Substitutions in an antibody against the molybdopterin synthase sulfur carrier subunit

The target is the molybdopterin synthase sulfur carrier subunit from the FCB group: MEKTITVTVRCFSLVSDALGKSAFELDLPHGATAKLVLEKVRERMPAELNALPIRIAVNQEYILGDAELQHQDEVALIPPVSGG

The starting antibody Fv, numbered sequentially along each chain, is: VH: EVQLVESGGGVVQPGRSLRLSCAASGFTFSSNAMHWVRQAPGRGLEWVAVIEQRGRSTHYVDSVKGRFTISRDNSKNTLYLQMNSLRAEDTAVYFCASEPSPTQWYLAYWGQGTLVTVSS VL: DIQMTQSPSSLSASVGDRVTITCRASQSIYNMLNWYQQKPGKAPNLLIFAASNLQSGVPSRFSGSGSGTEFTLTISSLQPEDFAAYYCLQAYDLPWTFGQGTRLEIK

The predicted pose of the binder on its target:
Amino acid sequence: MEKTITVTVRCFSLVSDALGKSAFELDLPHGATAKLVLEKVRERMPAELNALPIRIAVNQEYILGDAELQHQDEVALIPPVSGG
Amino acid sequence: EVQLVESGGGVVQPGRSLRLSCAASGFTFSSNAMHWVRQAPGRGLEWVAVIEQRGRSTHYVDSVKGRFTISRDNSKNTLYLQMNSLRAEDTAVYFCASEPSPTQWYLAYWGQGTLVTVSS
Amino acid sequence: DIQMTQSPSSLSASVGDRVTITCRASQSIYNMLNWYQQKPGKAPNLLIFAASNLQSGVPSRFSGSGSGTEFTLTISSLQPEDFAAYYCLQAYDLPWTFGQGTRLEIK
Repeated sequence: MEKTITVTVRCFSLVSDALGKSAFELDLPHGATAKLVLEKVRERMPAELNALPIRIAVNQEYILGDAELQHQDEVALIPPVSGG
Repeated sequence: EVQLVESGGGVVQPGRSLRLSCAASGFTFSSNAMHWVRQAPGRGLEWVAVIEQRGRSTHYVDSVKGRFTISRDNSKNTLYLQMNSLRAEDTAVYFCASEPSPTQWYLAYWGQGTLVTVSS
Repeated sequence: DIQMTQSPSSLSASVGDRVTITCRASQSIYNMLNWYQQKPGKAPNLLIFAASNLQSGVPSRFSGSGSGTEFTLTISSLQPEDFAAYYCLQAYDLPWTFGQGTRLEIK
């Protein structure tokens, strides 16, 4: 049983702008959840974006609560996109 | 033309069950998160439940948790609401509604509603 | 849960009037507020999403503004077909919650 997992975090729109990255890898303890990923990303974001709502997708499926992650999962952090 | 058509409403006694269906056409059903919203007679709108595009994740208003189950069958373009242990306060018109954009969070298309009456 | 307080609960107005309806959120919801119109016996119809974006096919006399906790829907010149119920909806966090509604009646 692995003691850590690695996931790919994909960032969009205001999240990618704030972090200066569209993607990065993140090492997590076994049993880590999608909410933990969001928590770690918010720690890197400016305080003025604390109220930004962000939806999480795991392997291109939205989650409406939380989900335990597996090694090599892709976690997308999707803020709302302003209308054109 | 986008259409959402609810069915399965009726008059039932408290403690009984009903299953509502919502038949969808005119859009890519599997690309939409789907919601149930209800409206008691003469009252305002109350959001009830959501199911994401593939049916793997759901969320409910507290008053129906443990009693209602939202589900979908993407091969039939149909949304369901299983309502168990019905109470008088569940009396309402039940609307299904679609959320078409993962990045613009609103209910764009609505059905006409189906009436559920829970009374002795 | 986020509470949405809508005011007024009802309003009488004449054709041609400017009408303003407000919603207040119990916490910041960013711009994640939508406005719906509902005519008697009908399903709600989307007017405004993300506080200020007019839905396709909605007349330009409708407009929305606000962010954070305070939002307004404005009808610049009321028409006979605008007499209806109006609801705000916060789409910031689950469960989504509606305001209690505003009934707009002919004076």

All structures and outcomes here are computed predictions, untested by experiment.

Heavy-chain T103, in CDR-H3, rests against target V81, and their backbones share a hydrogen bond. With T to L at position 103, would the complex be more or less stable?

Far less stable, by prediction, so the starting antibody remains the working design. The variant cannot be placed reliably on the target. Threonine's branching near the backbone favors an extended conformation, and leucine may hold that hydrogen-bonding geometry less well.

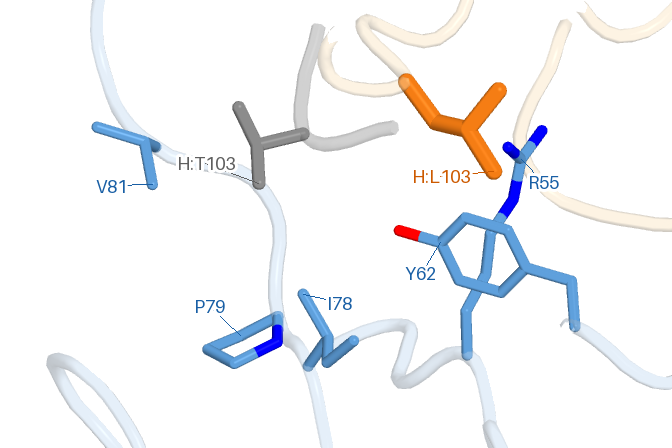
Heavy-chain T to L at position 103 is overlaid on the earlier pose near target R55, Y62 and V81, with the old side chain gray, the new one orange and target residues blue. Each close-up shows one of several predicted models, with close polar atoms joined by dashes; the text counts only contacts that most of the models share.

Light-chain N53, in CDR-L2, only grazes target G83. Is N to W at position 53 enhancing, neutral or detrimental for affinity?

Detrimental, according to the prediction, and no dependable binding arrangement emerges. The large indole may be hard to accommodate beside the target's tail.

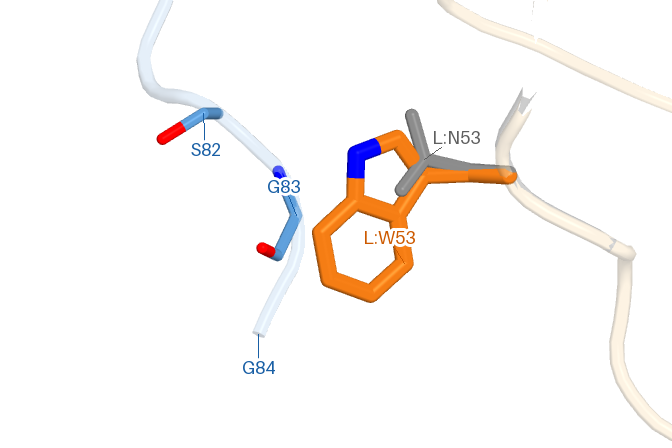
Light-chain N to W at position 53 is overlaid on the earlier pose beside target S82, G83 and G84.

Light-chain L94, in CDR-L3, lies against target L64. For someone considering an order, does L to I at position 94 bind better or worse than the working design?

Much worse: predicted binding drops sharply, and the variant's placement is uncertain. Both side chains are hydrophobic and equal in size, which suggests that shape matters here.

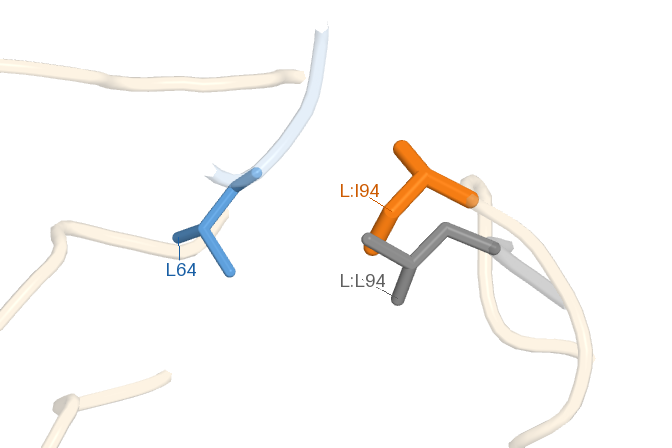
Light-chain L to I at position 94 is shown with target L64.

Light-chain Y30, in CDR-L1, sits against target L52 and P53. Does Y to L at position 30 make a stronger binder?

No, it is predicted to be far weaker, with no trustworthy picture of its contacts. Aromatic rings stack well on proline, and leucine probably cannot replace that flat face over target P53.

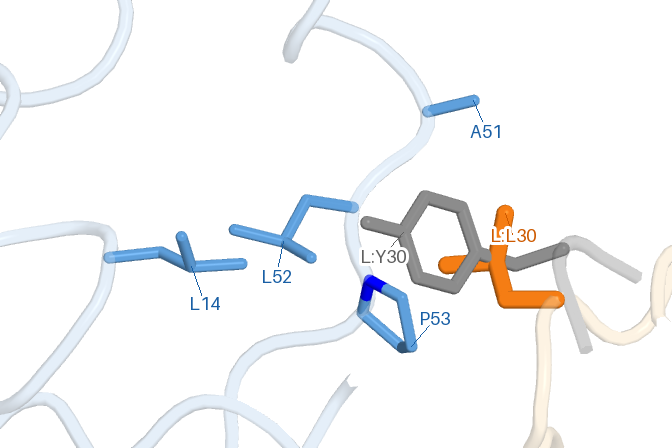
Light-chain Y to L at position 30 is shown with target L14, A51, L52 and P53.

Heavy-chain S57, in CDR-H2, touches target L64 and hydrogen-bonds to its backbone. How does binding shift, if at all, with S to F at position 57?

Predicted binding shifts steeply downward, and the complex has no well-defined arrangement. Phenylalanine lacks serine's hydroxyl, and its bulk probably prevents a close approach to the target backbone.

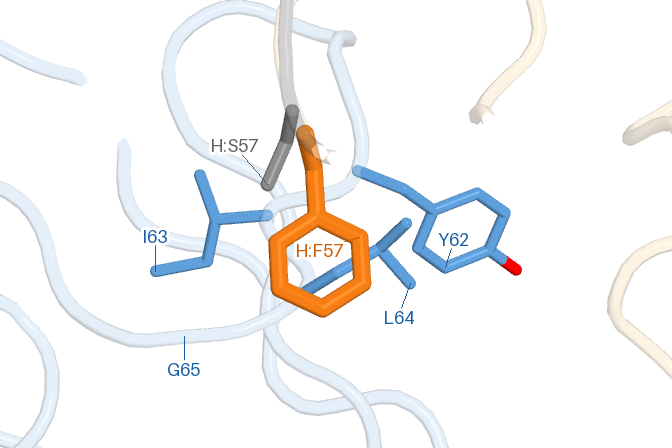
Heavy-chain S to F at position 57 is overlaid on the earlier pose near target Y62, I63, L64 and G65.

Light-chain Y30 contacts target L52 and P53 in the working design. Would Y to P at position 30 leave the complex more or less stable?

The modelled complex is far less stable, and its geometry is too uncertain to read. Proline removes the aromatic ring and restricts the loop's backbone, and either could account for the loss.

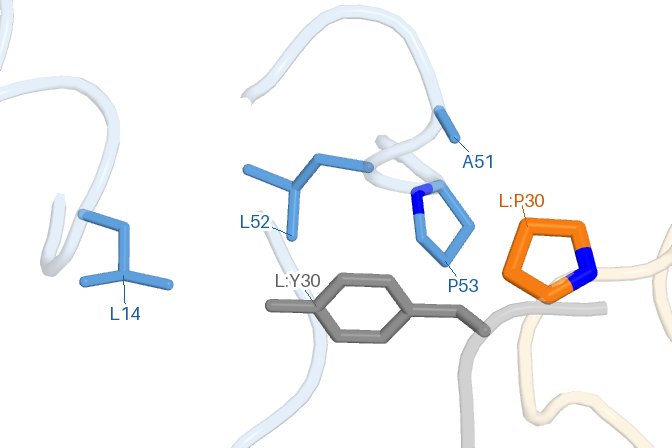
Light-chain Y to P at position 30 appears with target L14, A51, L52 and P53.

Heavy-chain Q104, in CDR-H3, brushes target V81, S82 and G83. Is Q to M at position 104 enhancing, neutral or detrimental?

Neutral for predicted affinity, so glutamine stays. Methionine reaches target G84, but a terminal glycine is probably mobile and offers little surface to bury.

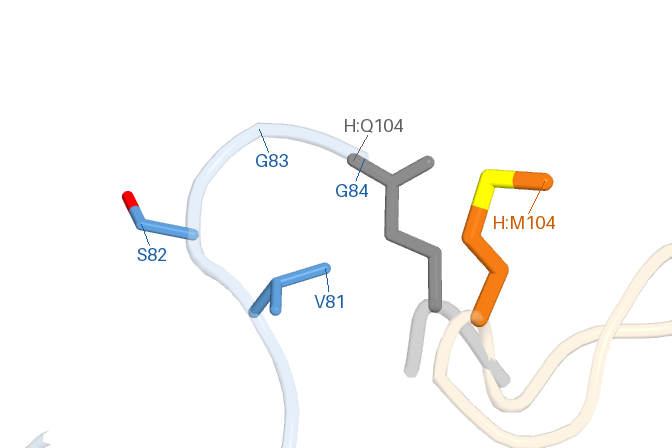
Heavy-chain Q to M at position 104 appears with target V81, S82, G83 and G84.

Heavy-chain E52, in CDR-H2, leans on target L64. Should a variant with E to T at position 52 be expected to bind better or worse?

Better: predicted binding improves, and this becomes the working design. Threonine hydrogen-bonds to target E61 and contacts target E61, Y62 and L64. Heavy-chain Q53 now meets target Y62, while heavy-chain R54 hydrogen-bonds to the backbone of target N59 and, through its own backbone, to target E61.

Hydrogen bonds from heavy-chain S57 to target L64 and from light-chain Y92 to target A51 are lost. A smaller, uncharged residue probably lets the loop settle beside the acidic target E61, outweighing those losses.

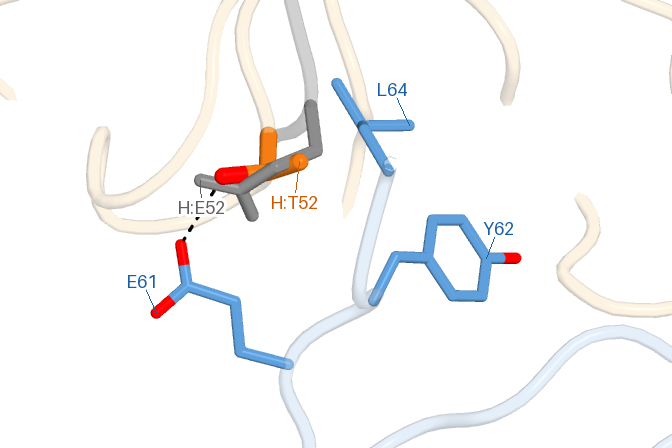
Heavy-chain E to T at position 52 is shown with target E61, Y62 and L64.

Light-chain W96, in CDR-L3, makes only glancing contact with target R55. Is the variant with W to D at position 96 a stronger binder?

No, it is computed to be weaker. Aspartate forms no salt bridge with target R55, nor any lasting target contact, although heavy-chain W105 gains contact with target P79. The original tryptophan may support the binding loops where the two antibody chains meet.

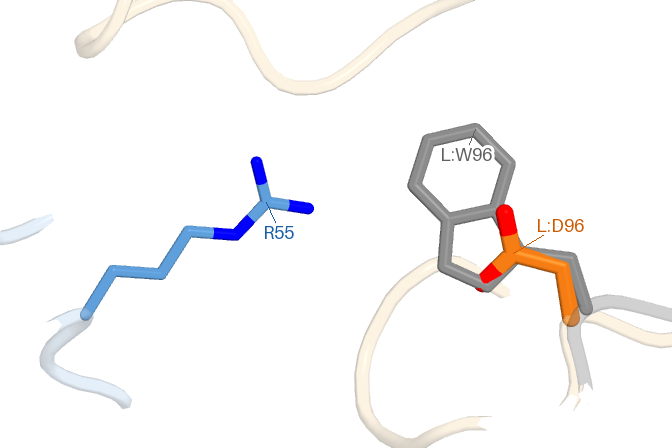
Light-chain W to D at position 96 is shown with target R55.

Heavy-chain Y106, in CDR-H3, has no consistent contact with the target. Does binding shift with Y to A at position 106?

It shifts upward in the prediction, and the substitution joins the working design. Alanine also stays clear of the target, but contacts appear between heavy-chain Q53 and target E61, heavy-chain P102 and target I78, and light-chain F49 and target V81. The effect seems indirect: removing the ring may let neighboring residues seat more closely.

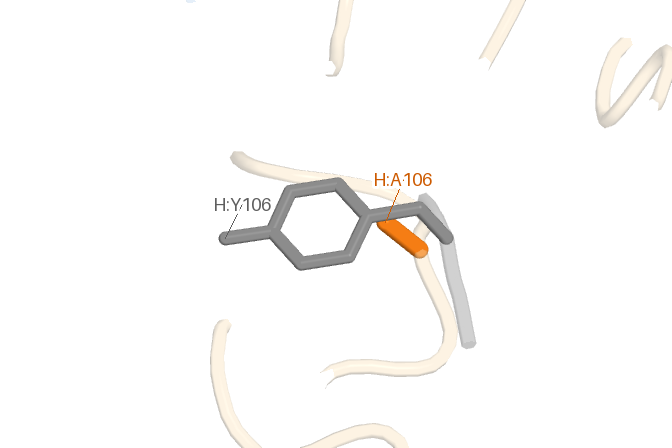
Heavy-chain Y to A at position 106 is shown with no target residue near enough to draw.

Heavy-chain Q53, in CDR-H2, now touches target E61 and Y62 and hydrogen-bonds to the latter's backbone. With Q to N at position 53, would the complex be more or less stable?

Less stable, as modelled. Asparagine hydrogen-bonds to the backbones of target Q60 and Y62 and still touches Y62, but leaves target E61. Heavy-chain T52 also loses its hold on E61, as does the backbone of heavy-chain R54. The shorter amide may pull the loop out of position.

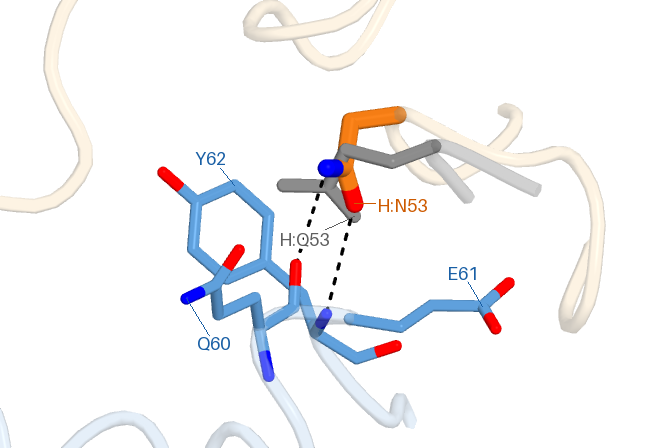
Heavy-chain Q to N at position 53 appears with target Q60, E61 and Y62.

Light-chain S52, in CDR-L2, skims target G83 and G84. Does S to T at position 52 enhance affinity, harm it or leave it alone?

Predicted affinity is about the same, and serine stays. Threonine makes the same faint contacts, so its extra methyl group apparently finds little to do.

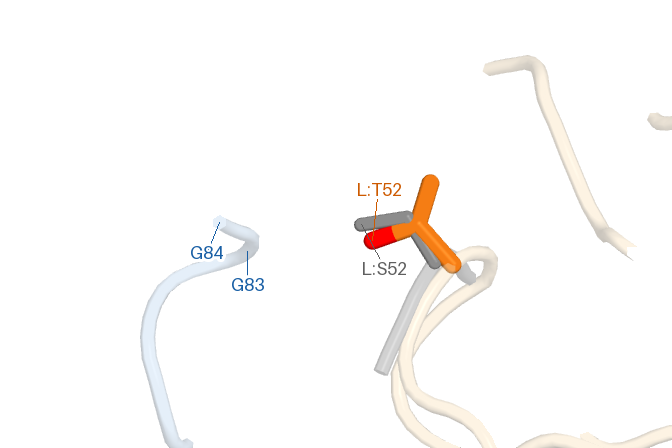
Light-chain S to T at position 52 appears with target G83 and G84.

Heavy-chain Q53 lies against target E61 and Y62, with a hydrogen bond to the Y62 backbone. If Q to E at position 53 were ordered, would it bind better or worse?

Far worse, by prediction. The backbone hydrogen bond survives, but glutamate puts a negative charge close to target E61, and heavy-chain P102 loses contact with target I78. Since glutamate and glutamine are nearly the same shape, repulsion is the likely cause.

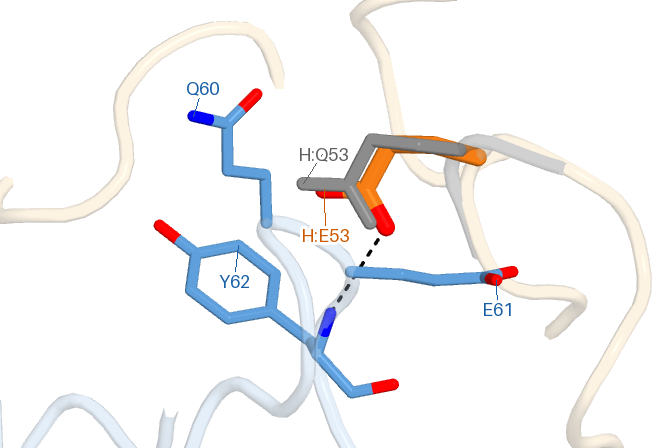
Heavy-chain Q to E at position 53 is shown with target Q60, E61 and Y62.

Light-chain Y30 now covers target A51, L52 and P53. Does Y to M at position 30 give a stronger binder?

No, a weaker one is predicted. Methionine keeps target A51 and P53 but misses L52, and light-chain Y92 parts from target P53. Together with the leucine and proline variants, this suggests that the site needs tyrosine's broad ring and that hydrophobicity alone falls short.

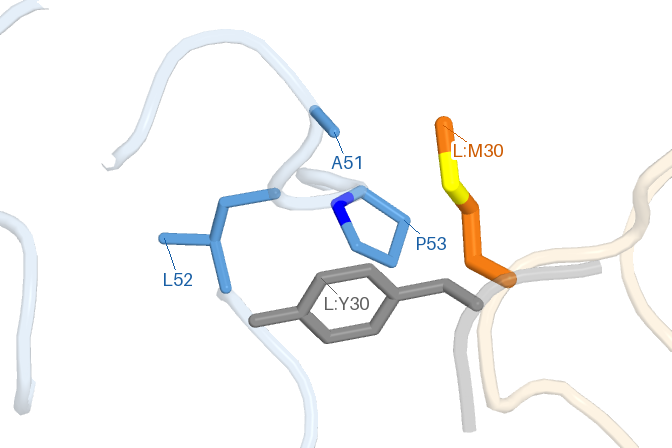
Light-chain Y to M at position 30 is shown with target A51, L52 and P53.

Heavy-chain A33, in CDR-H1, touches target Y62. Which way, if any, does binding move with A to F at position 33?

Predicted binding moves upward, and the working design takes on the substitution. Phenylalanine contacts both target R55 and Y62. Heavy-chain S57 meets target I63 and regains its hydrogen bond to the target L64 backbone, and the backbone of heavy-chain P102 hydrogen-bonds to target R55.

Heavy-chain T52 and Q53 lose contact with target E61, including the threonine's hydrogen bond. The ring probably more than compensates by filling space beside arginine and tyrosine, both good partners for an aromatic group.

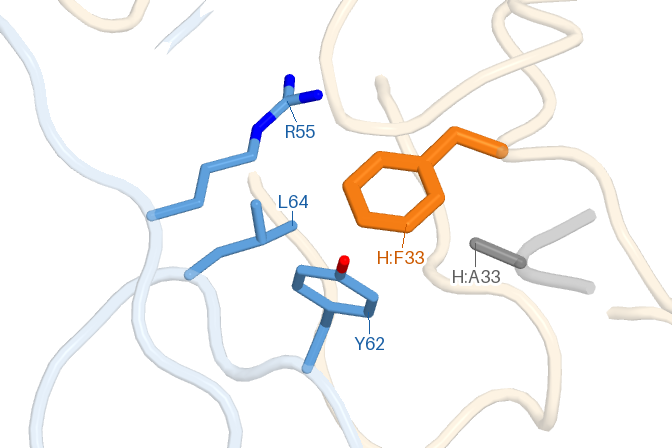
Heavy-chain A to F at position 33 appears with target R55, Y62 and L64.

Heavy-chain Q104 now has no persistent target contact. Would Q to R at position 104 make the complex more or less stable?

About equally stable in the prediction, so glutamine is kept. Arginine finds no lasting partner either, while target V81 gains contact with heavy-chain T103 and loses it with light-chain F49. As with methionine, the side chain here seems to contribute little.

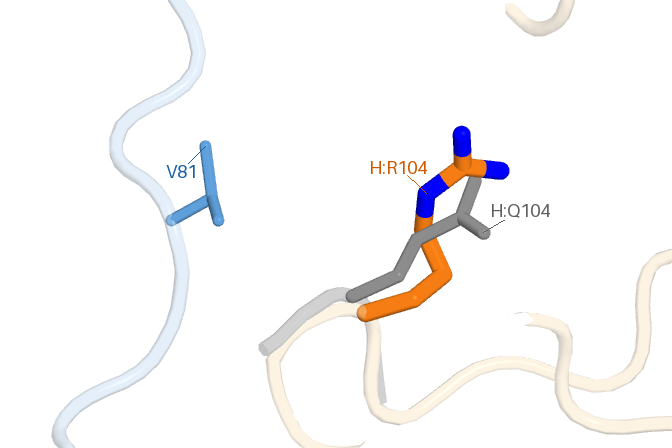
Heavy-chain Q to R at position 104 appears with target V81.

Which design comes out best overall?

It carries three heavy-chain substitutions: E to T at position 52, Y to A at position 106 and A to F at position 33. It is predicted to bind far better than the starting antibody, and its interface is modelled with confidence.

Its sequence is: VH: EVQLVESGGGVVQPGRSLRLSCAASGFTFSSNFMHWVRQAPGRGLEWVAVITQRGRSTHYVDSVKGRFTISRDNSKNTLYLQMNSLRAEDTAVYFCASEPSPTQWALAYWGQGTLVTVSS VL: DIQMTQSPSSLSASVGDRVTITCRASQSIYNMLNWYQQKPGKAPNLLIFAASNLQSGVPSRFSGSGSGTEFTLTISSLQPEDFAAYYCLQAYDLPWTFGQGTRLEIK

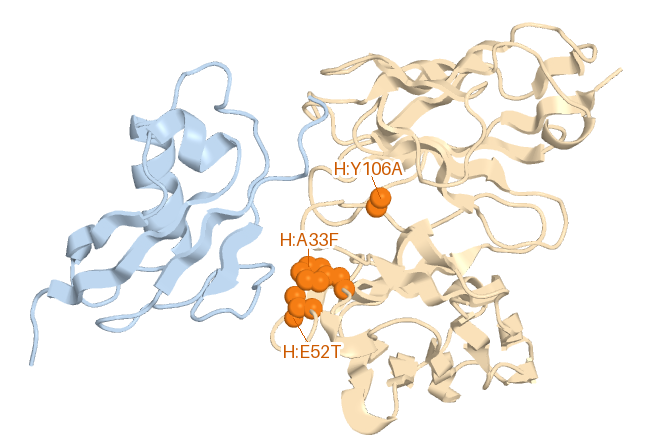
The whole final complex is shown with the target pale blue, the antibody pale orange and the side chains that differ from the start as orange spheres.

What does this target want from a binder?

The predictions favor aromatic rings at light-chain position 30, over target A51 to P53, and at heavy-chain position 33, against target R55 and Y62. Around target L64 they favor leucine at light-chain position 94 and a small serine at heavy-chain position 57. Near target E61 and Y62 they favor neutral polar residues of the right length, heavy-chain T52 and Q53. In CDR-H3 they favor heavy-chain T103, whose backbone pairs with target V81, and a small residue at position 106.

Heavy-chain W105 and light-chain M32 cover target P53 and P80, and salt bridges join heavy-chain E99 to target R55 and heavy-chain R54 to target E61, though no variant tests these positions.

The predictions disfavor negative charge near target E61, bulk at heavy-chain position 57 or light-chain position 53, and trading light-chain W96 for aspartate. None of the substitutions tried beside the target's glycine tail improves predicted binding.